# Mutations in a nanobody directed at a Clostridiaceae PBS lyase

The target was a PBS lyase from Clostridiaceae, possibly a single domain of the protein.

Target sequence: MKKLTWSQIEEMSDTEITYLLYLEGKDIKTICRIRGIDRVDAERHIIEGKIKYRIFEGTKNTEDIVKRLLRCHKDERQNALKIMGTQDIKKLERYALENLYTSTRDECLFYIWLLGEIKSKDAVQAIITFLRCRDGNIKRICCSALGKIGDLRAEDSLILCLDENRTQIKEYAIKALGRIKSKKALERLKKISLDENERDYIKRLQILPLMR

Starting nanobody, numbered sequentially along the chain: QVQLVESGGGLVQTGGSLRLSCAASGRTSGIAAMGWFRQAPGKEREFVSSIDLSDGDTFYANSVKGRFTISRDNAKNTVYLQMNSLKAEDTAVYYCAAANISVVEEDLLAFYPYWGQGTQVTVSS

Here is the predicted structure of the unmutated complex.
Amino acid sequence: MKKLTWSQIEEMSDTEITYLLYLEGKDIKTICRIRGIDRVDAERHIIEGKIKYRIFEGTKNTEDIVKRLLRCHKDERQNALKIMGTQDIKKLERYALENLYTSTRDECLFYIWLLGEIKSKDAVQAIITFLRCRDGNIKRICCSALGKIGDLRAEDSLILCLDENRTQIKEYAIKALGRIKSKKALERLKKISLDENERDYIKRLQILPLMR
Amino acid sequence: QVQLVESGGGLVQTGGSLRLSCAASGRTSGIAAMGWFRQAPGKEREFVSSIDLSDGDTFYANSVKGRFTISRDNAKNTVYLQMNSLKAEDTAVYYCAAANISVVEEDLLAFYPYWGQGTQVTVSS
């Protein structure tokens, strides 16, 4: 494991030097002055340093990376995906698909979220199957992921979620149908927008699919 | 790893009753649902009943509603299937299954990664 210390500065990348200044508690303005870089570059270096040294350092396989990502906040996970190479993303995709059905609840939420973020077309059928889960958070993440993937194979299953009594799940299904631009859902979405018993927030969501 | 052991199968006459038991052991802390499936000779494994371990909600295949009751032992990781008014068509190997995620009923064998070895139930006419 490579230590981040000033004694090794000649072997440190620009990103590592900026990150070490951040770890010492210097503010972004001071870092920009010391490094001779603008705020955007300094922030990028700090994010990359956090990802490298909190998530990737010392990992030997995909399982190690998954364990680290499970402990992270969503923002850290998103940043990690942004800097990962294509082959590492494919390894994560394969790992998630292979382990989805034997996962714990928290692992399942993470895998479905991940598959949505990377827009995995291979995951569509599995995520559709998980819409039949009783857990409301899993159903919401399934709807969100299917919307991000944008594959019309999910259309009928998402339309069925419009019958859901739980408002949050219905909301995510509406957003997903809008993101996939489902023409088949338009009549149901119009009926929901005109229903006096629906909450105003839900009615306003219907307009987005029609405008796209 | 989770291990599931069924018991209580046997031979019974039409109209009779049996009670199946399934004891779970090993790393059971993540199990959210347990259930029963059955497989008659030459047929696919089919859903019979399940119970959500978090809220106790129960689910039944239409062919067994009103005749079968699933329950659990609060003190143990054990579920039971009380089978009443048995018919010849109930003859099958009955499997206990467990899942880390609770689902609504049938056709979702994929959600059940843990299975017992099965117990034979034979209903004679």

All structures were modelled, and every effect reported here came from comparing predicted interfaces rather than from measurement.

## Round 1: V103I and A110P

With the CDR3 mutations V103I and A110P, the nanobody was predicted to bind more weakly than the starting design. V103 had only grazed target R132, C133 and R134, while A110 had rested against target Y101. The mutant could not be placed reliably on the target, so its contacts offered no explanation. Proline may have distorted the loop, but the two mutations were not separated. Neither was kept.

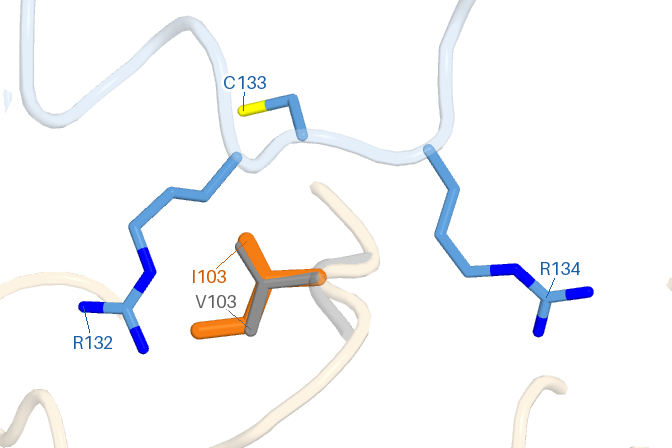
V103I is shown near target R132, C133 and R134, with the old side chain gray, the new one orange and target residues blue. Throughout, dashed lines are the polar contacts of just the one model drawn; the text follows the consensus of the predictions, so the two can differ.

## Round 2: V104Y

V104Y, in CDR3, left predicted binding about the same. Like valine, the tyrosine lay against target R134, and it added a hydrogen bond to target R166. That bond brought no net benefit, perhaps because accommodating the ring carried a cost. The starting design remained the running best.

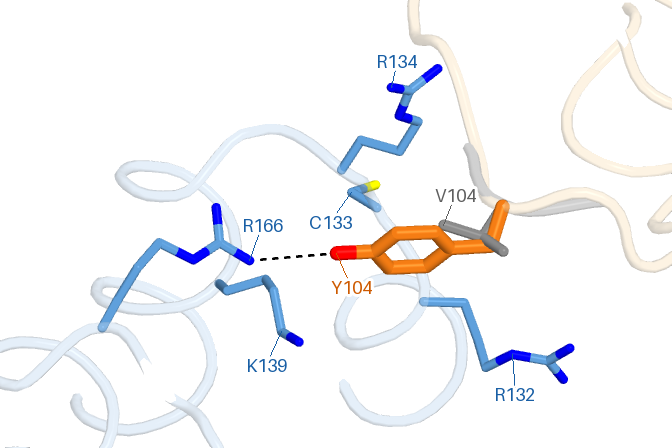
V104Y is shown with target R132, C133, R134, K139 and R166.

## Round 3: V103P

The V103P mutant was predicted to bind more tightly and became the running best. Proline made the same marginal contact with target R132, C133 and R134 as valine had. However, the neighbouring binder residue V104 gained a backbone-to-backbone hydrogen bond with target R132 and settled against R132 and C133, while binder F111 lost contact with target Y101. Because proline restricts backbone rotation, it plausibly held CDR3 in a shape suited to this target segment.

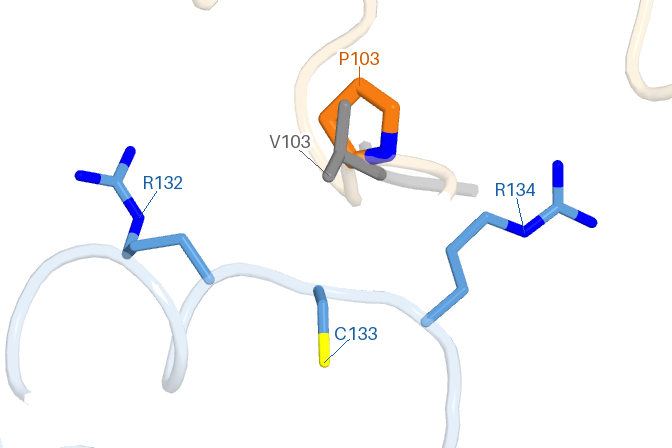
V103P is shown beside target R132, C133 and R134.

## Round 4: S102L and V104W

Combining S102L and V104W in CDR3 gave a design predicted to bind more weakly than the running best. L102 preserved the serine's backbone hydrogen bond and contact with target R134. W104 kept the backbone bond to target R132 and still touched R134, but lost the valine's packing against R132 and C133. Binder N100 also lost its packing against target S103, as did binder F111 against target R132. The added bulk may have disturbed the loop's seating, although neither mutation could be blamed individually. Both were dropped.

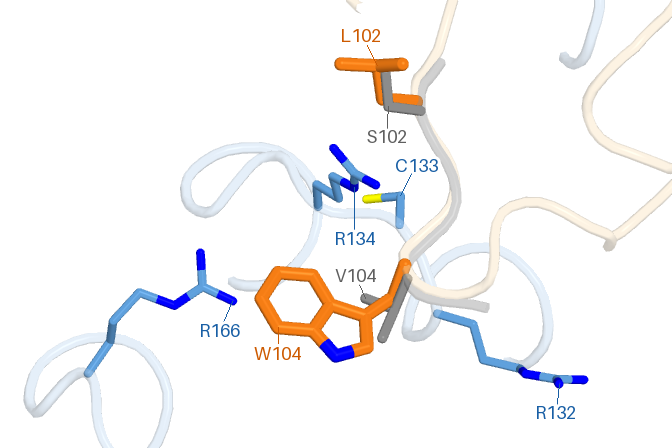
S102L and V104W are shown with target R132, C133, R134 and R166.

## Round 5: D52G and S102H

Weaker binding was predicted for D52G in CDR2 together with S102H in CDR3. Both original residues had engaged target R134, D52 through a salt bridge and S102 through a backbone hydrogen bond and packing. The mutant's position on the target was too uncertain to show which interactions survived or which mutation mattered. The running best was unchanged.

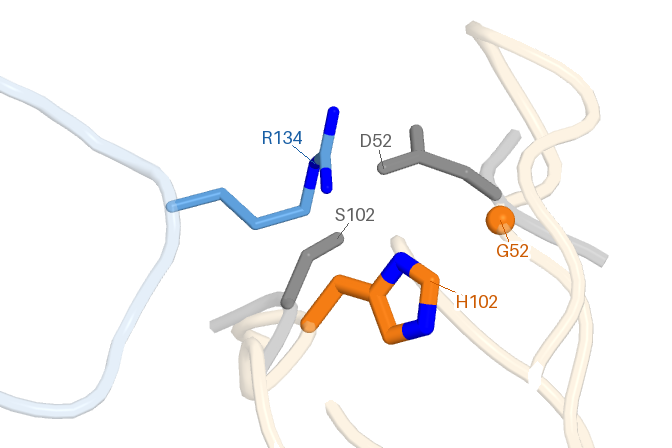
D52G and S102H are shown around target R134.

## Round 6: D52W

The nanobody carrying D52W was predicted to bind more weakly. Tryptophan lay against target R134 but could not reproduce the aspartate's salt bridge. An aromatic ring can pair well with arginine, but here its bulk, the lost charge or both apparently outweighed any benefit. D52 was retained.

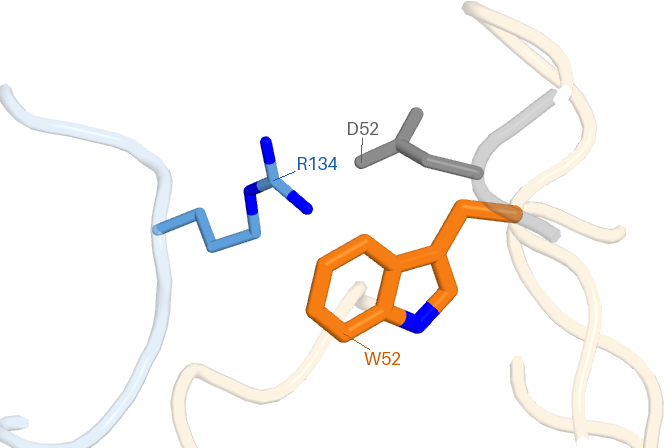
D52W is shown next to target R134.

## Round 7: V104A

V104A tightened predicted binding and joined V103P in the running best. Alanine kept the backbone hydrogen bond to target R132 and the contacts with C133 and R134, giving up only the valine's packing against R132. This suggested that the position contributed mainly through its backbone, and that a methyl group let the loop sit more comfortably against the target.

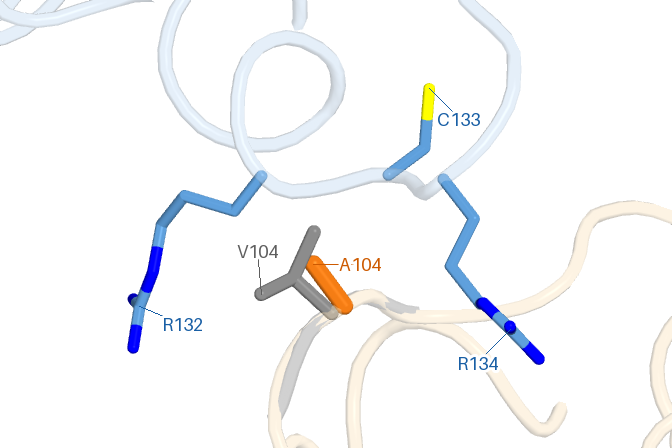
V104A is shown against target R132, C133 and R134.

## Round 8: D55A

Predicted binding was essentially unchanged by D55A in CDR2. The salt bridge from D55 to target R134 disappeared, alanine made no persistent target contact, and binder D52 no longer packed closely against R134. With D52 and D57 still supplying negative charge nearby, the D55 bridge may have been redundant. The mutation was not carried forward.

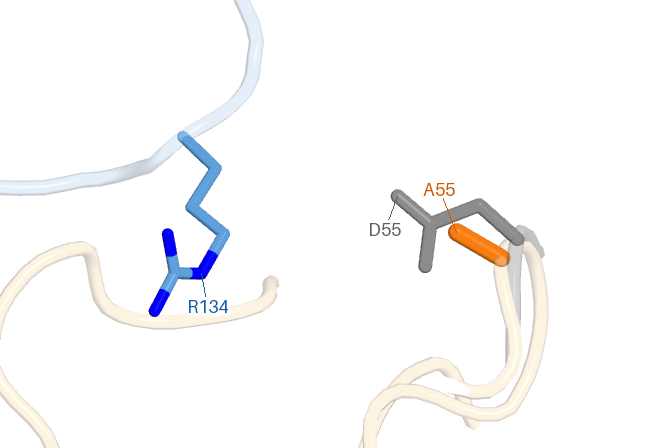
D55A is shown near target R134.

## Round 9: A104I

The A104I design was predicted to bind more weakly than the running best. Isoleucine maintained the backbone bond to target R132 and the contact with R134, but lay against R132 in place of C133. Its branched side chain probably fitted this close approach less well than alanine, which stayed.

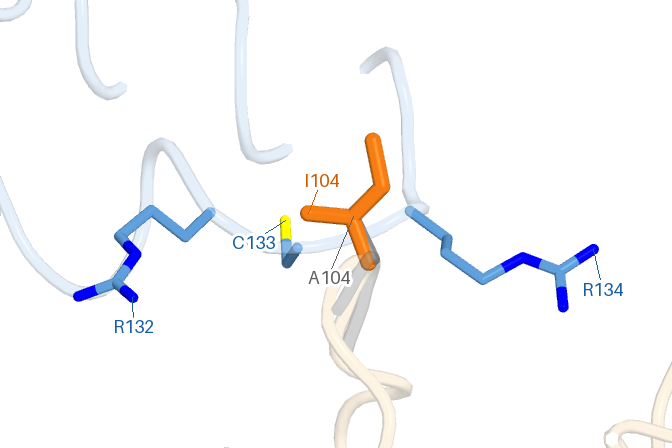
A104I is shown with target R132, C133 and R134.

## Round 10: D52L and D55S

Together, D52L and D55S made no appreciable difference to predicted binding. L52 still lay against target R134, whereas S55 had no lasting target contact. The salt bridges to R134 from both positions were lost, as was that from binder D57, and binder I101 lost contact with target C108. The backbone of binder P103 gained a hydrogen bond to R134, which may have compensated. The CDR2 salt bridges thus appeared dispensable, suggesting that lost charge alone did not explain the D52W result. Neither mutation was adopted.

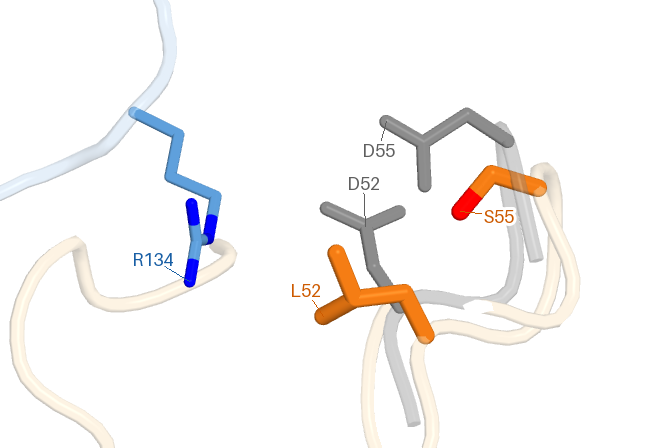
D52L and D55S are shown beside target R134.

## Round 11: S102E

With S102E, the nanobody was predicted to bind about as tightly as before. Glutamate retained the backbone hydrogen bond and packing with target R134 and added a salt bridge to it. Meanwhile, binder D52 lost its packing against R134, and binder I101 lost contact with target C133. These losses may have offset the bridge, or another acid may have offered little to an arginine already surrounded by them. S102 was retained.

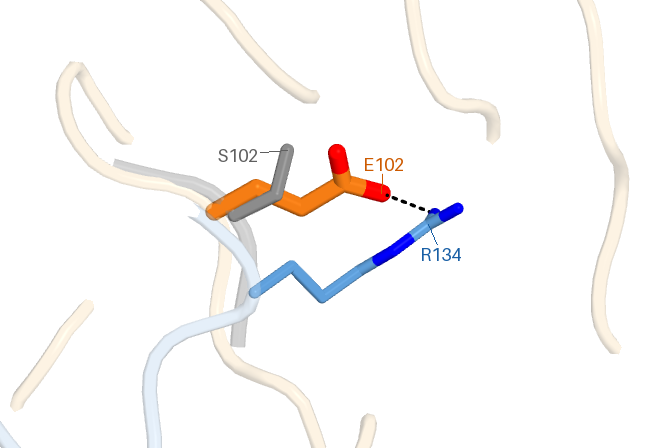
S102E is shown with target R134.

## Round 12: D57K and A110V

The pair D57K, in CDR2, and A110V, in CDR3, was predicted to bind more tightly and entered the running best. K57 replaced the aspartate's salt bridge to target R134 with packing against that residue. V110 made firm contact with target Y101, which A110 had by then only brushed. Better hydrophobic contact with the tyrosine ring was a plausible source of the gain, and the lysine's aliphatic stem may have helped despite its positive charge. Neither mutation was tested alone, so the credit could not be divided.

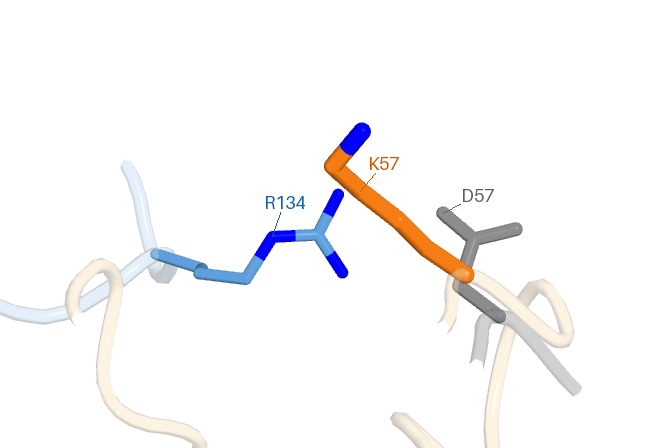
D57K is shown alongside target R134.

## Round 13: A104L

A104L weakened predicted binding. In the running best, A104 had formed the backbone bond to target R132 and rested against C133. Leucine kept both interactions and also reached R132 and R134, but the positive charge of binder K57 now lay close to that of target R134. Crowding or repulsion may have outweighed the extra contact, and the mutation was discarded.

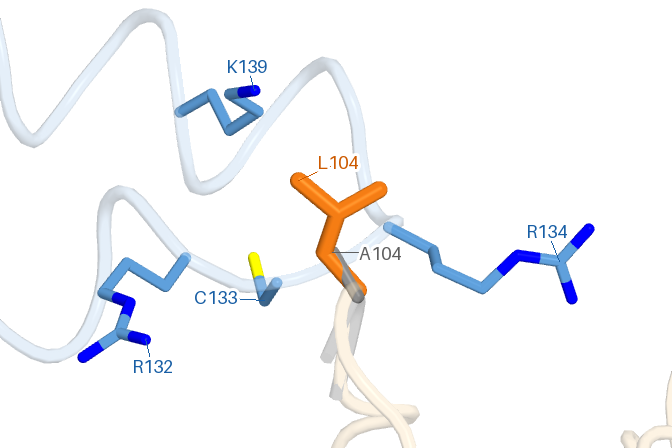
A104L is shown with target R132, C133, R134 and K139.

## Round 14: A104V

Restoring valine through A104V also gave a design predicted to bind more weakly. Valine kept the backbone bond and the contact with target C133 while adding packing against R132 and R134. Binder K57 lost its packing against R134, and their like charges came close together. As in round 7, alanine was favored over valine despite touching less of the target, and it was retained.

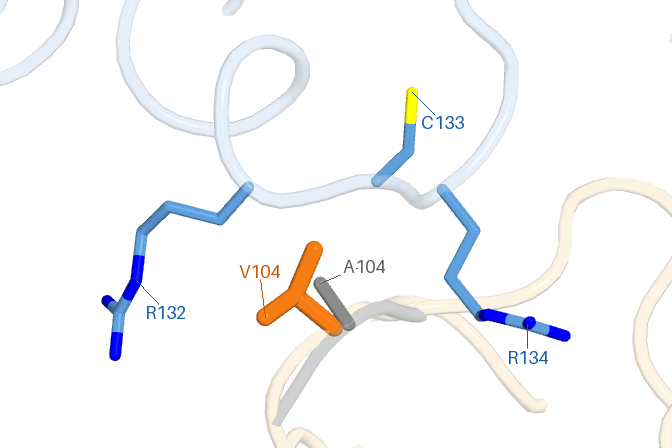
A104V is shown against target R132, C133 and R134.

## Round 15: L109R

L109R, in CDR3, had little effect on predicted binding. Neither leucine nor arginine contacted the target consistently, which probably explained why such a different side chain was tolerated. The running best stood.

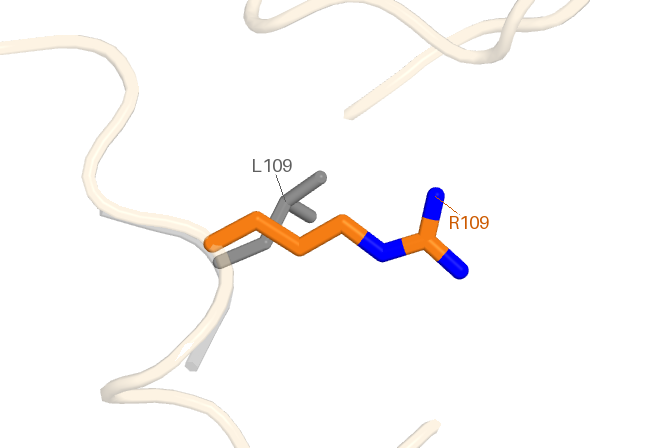
L109R is shown with no target residue close enough to be drawn.

## The final design and the target's preferences

The best design overall came from round 12 and carried D57K, V103P, V104A and A110V. Its interface was modelled with confidence, and it was predicted to bind far more tightly than the starting nanobody.

Final sequence: QVQLVESGGGLVQTGGSLRLSCAASGRTSGIAAMGWFRQAPGKEREFVSSIDLSDGKTFYANSVKGRFTISRDNAKNTVYLQMNSLKAEDTAVYYCAAANISPAEEDLLVFYPYWGQGTQVTVSS

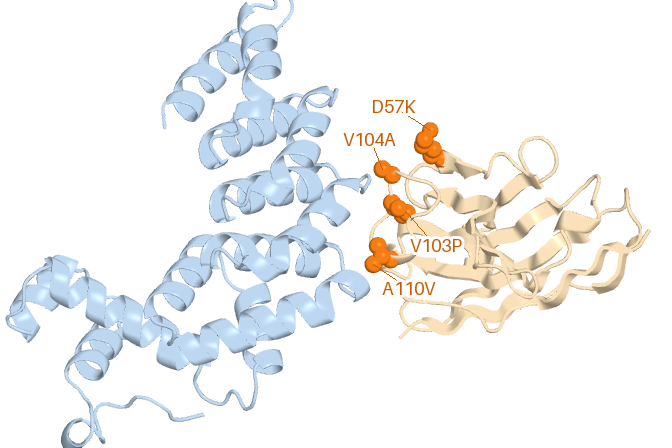
The whole final complex is shown with the target pale blue, the binder pale orange and the side chains that differ from the start as orange spheres.

The predictions favored a CDR3 whose backbone paired with the target, through binder S102 to target R134 and binder A104 to target R132. Proline at binder position 103 and a small side chain at 104 suited this arrangement best. Valine, isoleucine and leucine at 104 were all predicted to bind more weakly than alanine, and tyrosine had earlier only matched valine.

Hydrophobic binder residues supported this pairing: I101 against target C108, F130, C133 and I138, F111 against T129, F130 and C133, V110 against Y101, and P113 against T102. Binder N100 hydrogen-bonded to the backbone of target S103, while binder E105 formed a salt bridge with target R132 and binder L108 lay against the same arginine. Apart from position 110, these were not varied, so their roles were inferred from the models alone.

Around target R134, binder D52 and D55 kept their salt bridges, but the predictions tolerated their loss and did not reward an added acid at 102. They favored keeping the lysine at 57 and valine at 110 as a pair, and avoiding tryptophan at 52 and added bulk at 104, even where a larger side chain touched more of the target.